Tuning a minibinder against ribosomal protein mL49

An arginine, with its long, positively charged side chain, sits in a loop of the target, the large ribosomal subunit protein mL49 from Tuber. The surrounding site also offers a tyrosine and a glutamate on strands and asparagines in loops.

Target sequence: MLPTTNCYIVQRKIEPLPYFVHRTENNNFPVYQEYKAGGNKLQTRIRRVEGNLQFLRDQIESALRMEKGQVKISSLAGHVIVKGRRRDEIVRFLSDLGF

Starting design: GEILSNDERDLLTHQVENAKDDMAEIRLKMRFFAKKYGKGSRRYRRSKRLLIRLARLHRIMKRMVKKPRVNLRRYRRLHRRAARIARRIFRLLQ

Predicted structure:
């Protein structure tokens, strides 16, 4: 699965990502819309991330054109947390990367 | 109880895992809080009592989600209660 090169030799030079996002046991992206603790503010959580969380955070900030600080890392849990209702955008982003 | 779709089961599983993650973060924060303010402080003691309640709710929810049929009305009530308790503990440990 990880790289996205199902067309084997056709792919040009692709640097492997320094992280991996594992799908759930039901083959779904582990991306969940939730409320921020203690309130009514929405956020989107990406679970099951191995590797360089900072790289994924920076990619999402760039891809979704978000300001610095709107994508955070939960160090203890190893999750990436995105401000707002972004589930569909993040699922598309991960799908486009081949996860 | 109801038989869950795959999407519903993934959501409930995620919620059970969130409660587990919250408890782990709370335990870490409580260790730091105890070093700073002591285990005798009102906020520490209150947080400890609430954590015990949260742990019990987590165990019940975890068992429910593993069953082929789930009483969703009851599960959602427990999940809302667990979320409220976690929020209260985080506020106490600020």
């Amino acid at each position: 699965m990880l790289p996205t090169t199902n067309c084997y030799i056709v792919q040009r030079k692709i640097e492997p990502l320094p992280y991996f996002v594992h799908r759930t046991e039901n083959n779904n992206f582990p991306v969940y819309q939730e409320y921020k603790a203690g309130g009514n503010k929405l956020q989107t959580r990406i679970r099951r991330v191995e590797g360089n969380l900072q790289f994924l955070r920076d990619q999402i900030e760039s891809a979704l054109r978000m300001e610095k600080g709107q994508v955070k890392i939960s160090s203890l849990a190893g999750h990436v947390i995105v401000k707002g209702r972004r589930r569909d955008e993040i699922v598309r982003f991960l799908s486009d990367l081949g996860f | 109880g109801e038989i869950l779709s795959n999407d519903e089961r993934d959501l409930l599983t995620h919620q059970v895992e969130n409660a587990k993650d919250d408890m782990a973060e709370i335990r870490l924060k409580m260790r730091f809080f105890a070093k700073k303010y002591g285990k005798g402080s009102r906020r520490y003691r209150r947080s400890k009592r609430l954590l015990i309640r949260l742990a019990r709710l987590h165990r019940i929810m975890k068992r429910m989600v593993k069953k082929p049929r789930v009483n969703l009305r009851r599960y959602r009530r427990l999940h809302r209660r667990a979320a409220r308790i976690a929020r209260r503990i985080f506020r106490l440990l600020q």

The binder is a helical minibinder of 94 residues, and every substitution is made in it. At the start, the model cannot place it reliably on the target. All structures and outcomes here come from computation, with no assay behind them.

1. Q: Are asparagine 6 to tyrosine and histidine 14 to tyrosine a predicted improvement over the starting design? A: No, a step backward. Both lie in the binder's first helix, and with no reliable placement before or after, contacts cannot explain the decline. The starting design stays.

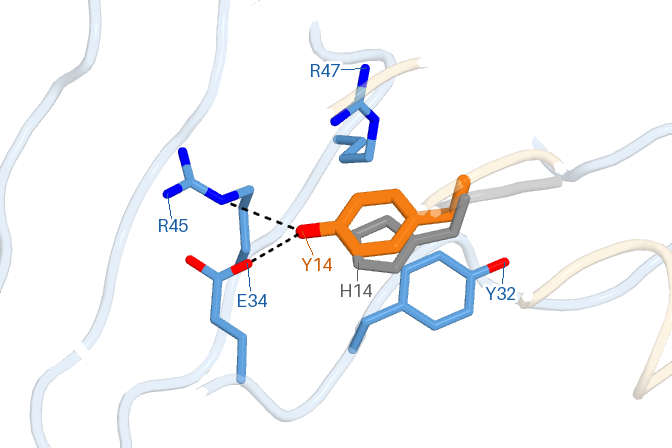
Histidine 14 to tyrosine near target Tyr32, Glu34, Arg45 and Arg47, with the old side chain gray, the new one orange and target residues blue. Throughout, dashed lines are the polar contacts of just the one model drawn; the description keeps to bonds found in a majority of the models.

2. Q: Is arginine 59 to methionine bad news for predicted binding? A: No, it's neutral news. The second helix loses a positive charge, the binder's placement stays uncertain, and the substitution is set aside.

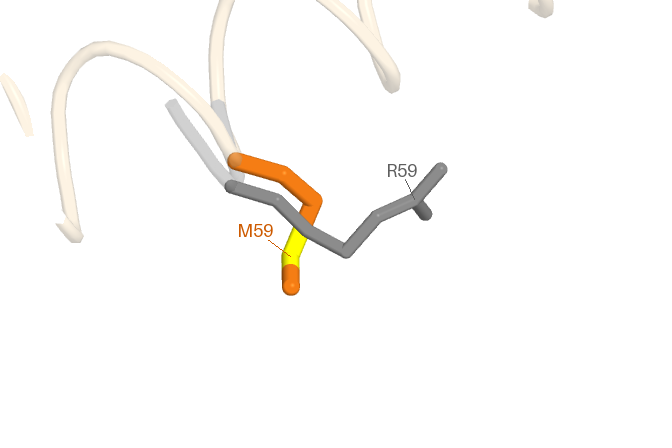
Arginine 59 to methionine, with no target residue close enough to draw.

3. Q: Do aspartate 7 to glutamate and histidine 14 to glutamine impair predicted binding? A: No, it is about unchanged. Both first-helix positions stay polar, and there is still no trustworthy complex to interpret. Neither is kept.

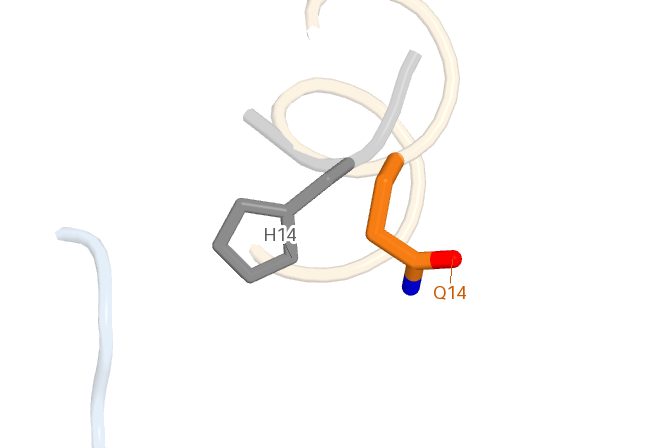
Histidine 14 to glutamine, with the old binder overlaid on the new pose and no target residue in drawing range.

4. Q: Are aspartate 7 to phenylalanine and glutamate 17 to aspartate a predicted improvement? A: Yes, and the first helix now docks convincingly. Phe7 rests against target Tyr32 and Arg87, while Asp17 grazes target Arg47. An aromatic ring plausibly suits those flat side chains, though the two substitutions are not tested apart. Both carry forward.

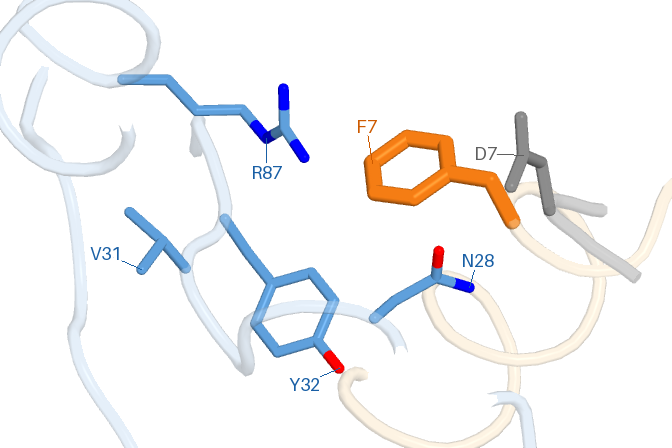
Aspartate 7 to phenylalanine beside target Asn28, Val31, Tyr32 and Arg87.

5. Q: Are aspartate 10 to isoleucine, leucine 11 to methionine and asparagine 18 to tryptophan bad news? A: Yes, predicted binding suffers badly and the docking becomes uncertain. In the best design so far, Asp10 hydrogen-bonds to target Thr24, Asn26 and Asn28, Leu11 brushes target Tyr32, and Asn18 hydrogen-bonds to target Glu34 and Arg47. Losing those polar links is a likely cause, but the blame cannot be divided. All are discarded.

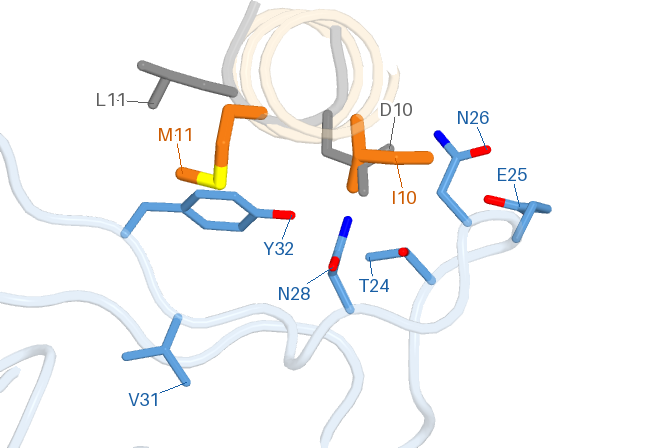
Aspartate 10 to isoleucine and leucine 11 to methionine, overlaid on the earlier pose near target Thr24, Asn26, Asn28 and Tyr32.

6. Q: Does arginine 87 to lysine impair predicted binding? A: No, it is left intact. The binder's Arg87, in the third helix, lies against target Gly38 and hydrogen-bonds to its backbone. Lysine keeps the contact without the bond, which suggests the bond is dispensable. Arginine stays for now.

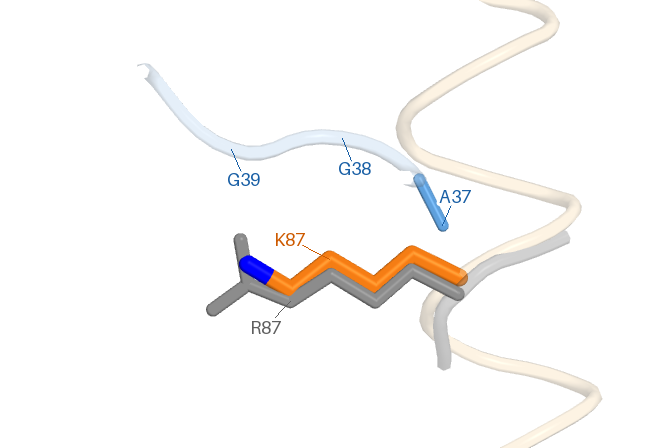
Arginine 87 to lysine beside target Ala37, Gly38 and Gly39.

7. Q: Is asparagine 6 to glycine a predicted improvement over the best design so far? A: Yes, an improvement. The binder's Asn6 leans on target Asn26, whereas Gly6 hydrogen-bonds to it through the backbone. Removing the side chain may let the helix approach this loop more closely. Glycine is kept.

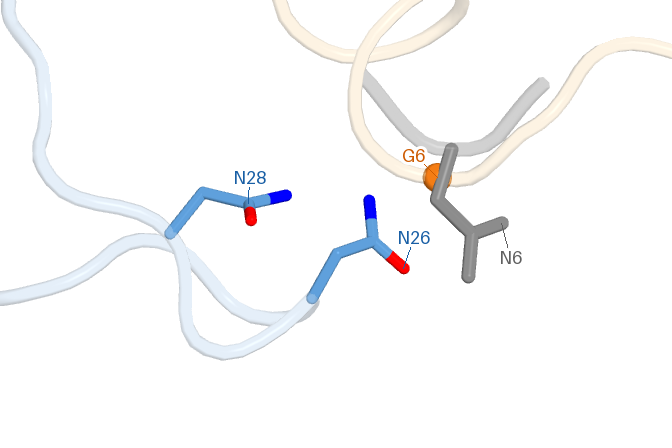
Asparagine 6 to glycine beside target Asn26 and Asn28.

8. Q: Is leucine 11 to isoleucine bad news? A: No, good news: predicted binding rises. Either side chain only skims target Tyr32, but the binder's Phe90, in the third helix, now meets target Ala37. The different branching may subtly reseat the binder. Isoleucine carries forward.

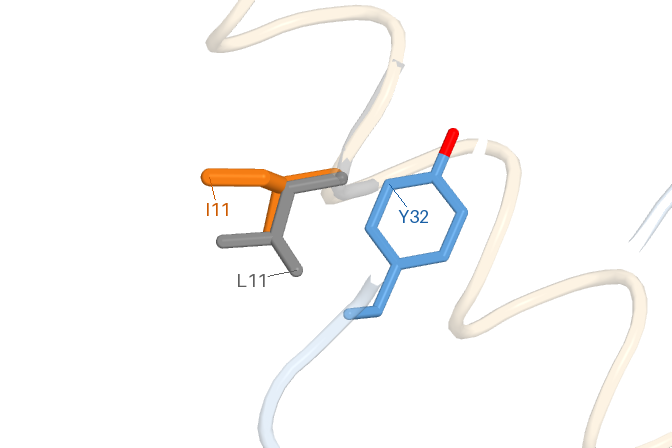
Leucine 11 to isoleucine beside target Tyr32.

9. Q: Do histidine 14 to tryptophan and phenylalanine 90 to methionine impair predicted binding? A: Yes, severely, and no dependable placement remains. His14 nestles against target Tyr32 and Arg47 and hydrogen-bonds to target Glu34 and Arg47, while Phe90 touches target Ala37. Tryptophan is bulkier and lacks histidine's acceptor nitrogen, so it probably fits poorly, though methionine may contribute. Both are dropped.

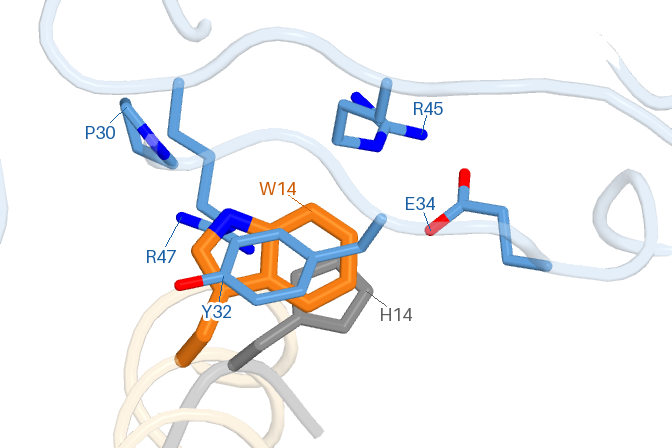
Histidine 14 to tryptophan, overlaid on the earlier pose among target Tyr32, Glu34, Arg45 and Arg47.

10. Q: Are aspartate 21 to tryptophan and phenylalanine 90 to leucine a predicted improvement? A: No, a large step backward, with the docking again in doubt. The first helix's Asp21 forms a salt bridge with target Arg47, which uncharged tryptophan cannot replace. That may be the cause, although the side chain facing target Ala37 changes too. Neither is retained.

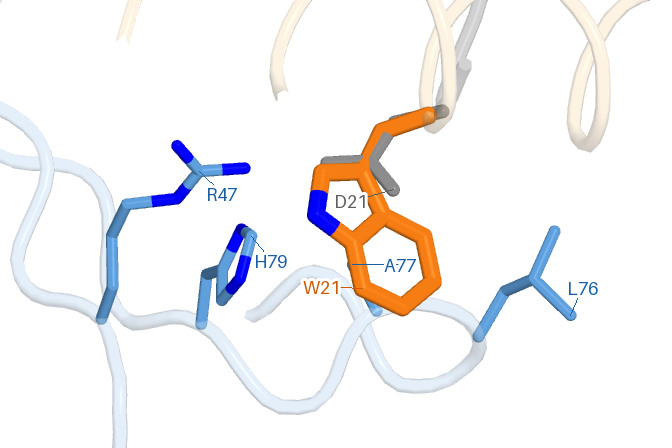
Aspartate 21 to tryptophan near target Arg47, Leu76, Ala77 and His79.

11. Q: Are glycine 6 to serine, aspartate 10 to threonine and aspartate 17 to tryptophan bad news? A: Yes, predicted binding drops sharply and the model cannot settle the complex. Serine adds a side chain where Gly6 bonds to target Asn26. Threonine removes the carboxylate that engages target Thr24, Asn26 and Asn28, and tryptophan adds bulk near target Arg47. Any of these could be responsible, and none is kept.

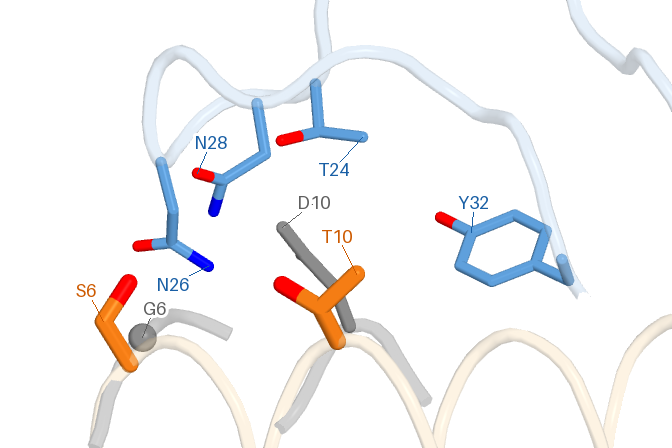
Glycine 6 to serine and aspartate 10 to threonine, overlaid on the earlier pose near target Thr24, Asn26 and Asn28.

12. Q: Do histidine 79 to asparagine, isoleucine 85 to threonine and arginine 87 to glutamine impair predicted binding? A: No, they improve it. All lie in the third helix, where positions 79 and 85 make no lasting target contact before or after. The binder's Arg87 rests on target Gly38, while Gln87 lightly touches target Ala37 and Gly38. Elsewhere, the binder's Glu25 gains contact with target Leu76, and Phe90 leaves target Ala37. This suggests a small repositioning that no single substitution can claim. All carry forward.

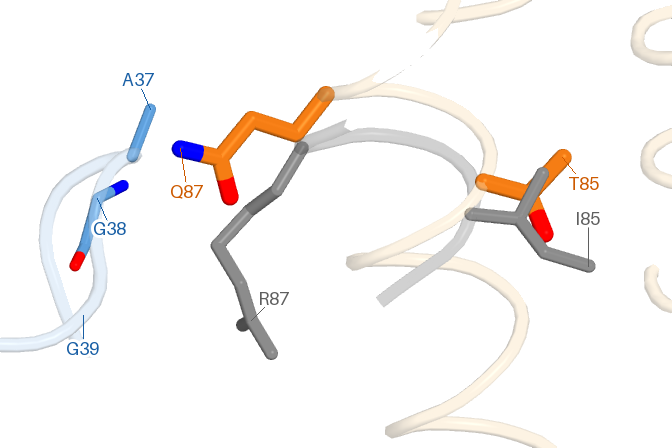
Arginine 87 to glutamine and isoleucine 85 to threonine near target Ala37, Gly38 and Gly39.

13. Q: Is tyrosine 75 to phenylalanine a predicted improvement over the best design so far? A: Yes, an improvement. This third-helix position loses a hydroxyl, but neither ring keeps in touch with the target, so contacts do not explain the gain. Phenylalanine is kept.

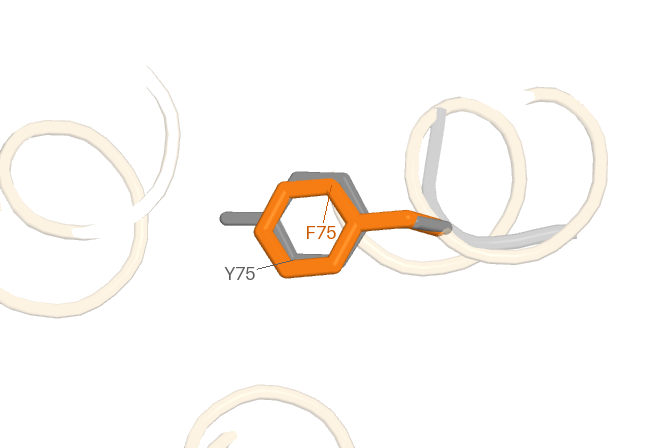
Tyrosine 75 to phenylalanine, with no target residue near enough to draw.

14. Q: Is arginine 9 to lysine bad news for predicted binding? A: No, it's neutral news. The positive charge is preserved, and neither side chain engages the target consistently from this spot in the first helix. Arginine stays.

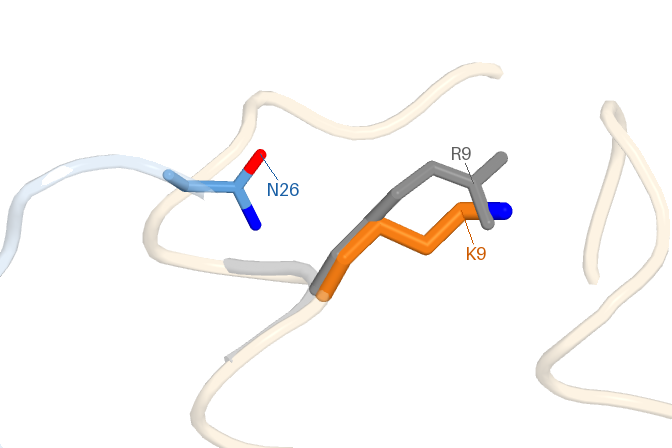
Arginine 9 to lysine near target Asn26.

15. Q: Does phenylalanine 32 to lysine impair predicted binding? A: No, it holds about level. The binder's position 32, late in the first helix, stays clear of the interface with either residue, which probably explains why so different a side chain is tolerated. Phenylalanine remains.

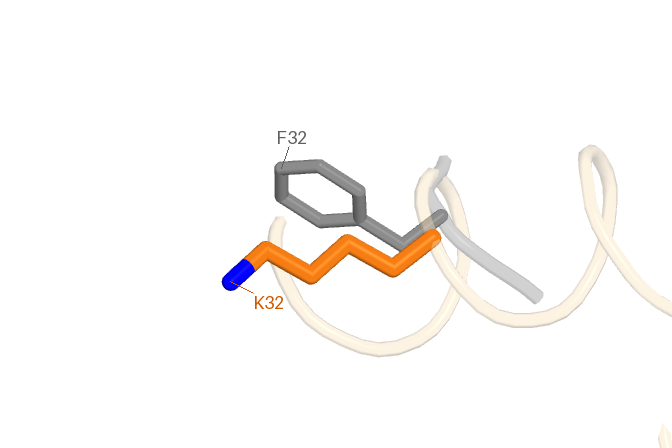
Phenylalanine 32 to lysine, with no target residue within drawing range.

16. Q: Is asparagine 18 to phenylalanine a predicted improvement? A: No, a large step backward, and the binder loses its reliable placement. Asn18's amide can both donate and accept hydrogen bonds, suiting target Glu34 and Arg47, while phenylalanine offers only nonpolar bulk. This substitution does the damage alone, which suggests tryptophan here also hurt in trial 5. Asparagine stays.

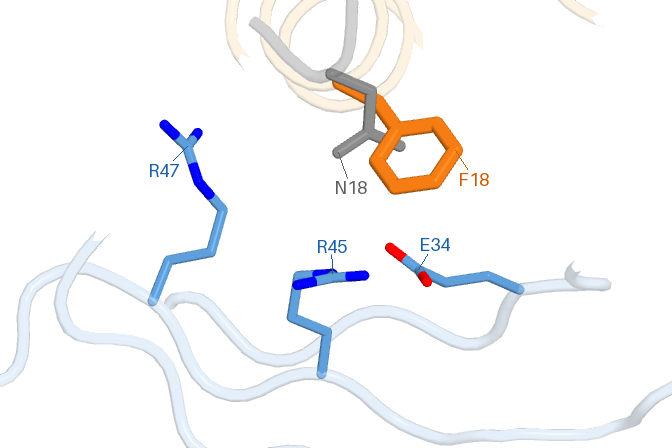
Asparagine 18 to phenylalanine beside target Glu34, Arg45 and Arg47.

17. Q: Are histidine 14 to phenylalanine and aspartate 21 to serine bad news? A: Yes, predicted binding suffers greatly and the docking turns uncertain. His14 fits against target Tyr32, Arg45 and Arg47 and hydrogen-bonds to target Glu34 and Arg47. Phenylalanine keeps a ring but lacks its nitrogens, and serine gives up Asp21's salt bridge to target Arg47. Either loss could matter, and both substitutions are discarded.

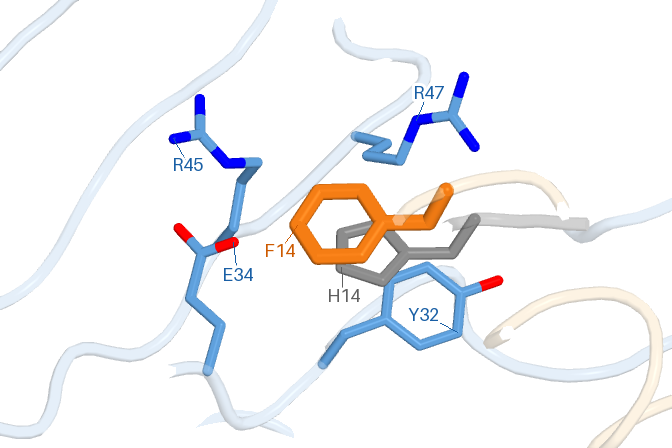
Histidine 14 to phenylalanine among target Tyr32, Glu34, Arg45 and Arg47.

The best design overall comes from trial 13 and carries the substitutions of trials 4, 7, 8, 12 and 13. It is predicted to bind far better than the start, with a confidently modelled interface.

Final design: GEILSGFERDILTHQVDNAKDDMAEIRLKMRFFAKKYGKGSRRYRRSKRLLIRLARLHRIMKRMVKKPRVNLRRFRRLNRRAARTAQRIFRLLQ

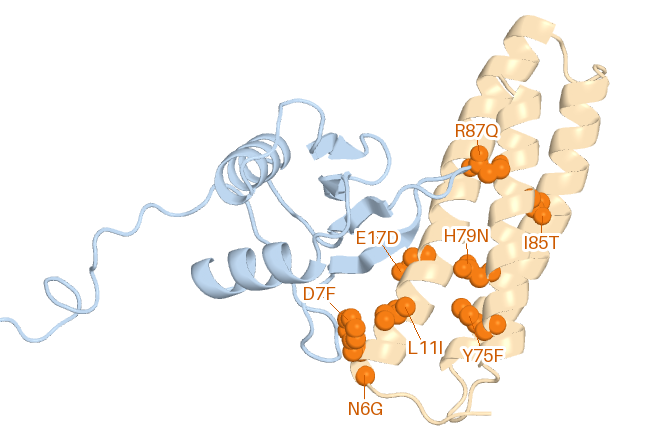
The final complex, with the target pale blue, the binder pale orange and side chains that differ from the start as orange spheres.

The predictions favor a binder whose first helix surrounds target Arg47 with polar partners: histidine at 14 and asparagine at 18, both also bonding to target Glu34, and a negatively charged aspartate at 21. Earlier in that helix, they favor glycine at 6 and aspartate at 10 against the target loop bearing Thr24, Asn26 and Asn28.

Nonpolar contact flanks these bonds. In the final model, the binder's Phe7 lies against target Asn28 and Arg87, and Ile11 against target Tyr32. At the edges, the binder's Glu25 meets target Leu76, and its Gln87 meets target Ala37 and Gly38.

What the predictions disfavor is trading the polar core for bulky or nonpolar side chains. The evidence is direct at binder position 18, while at 10, 14 and 21 it comes only from combined substitutions.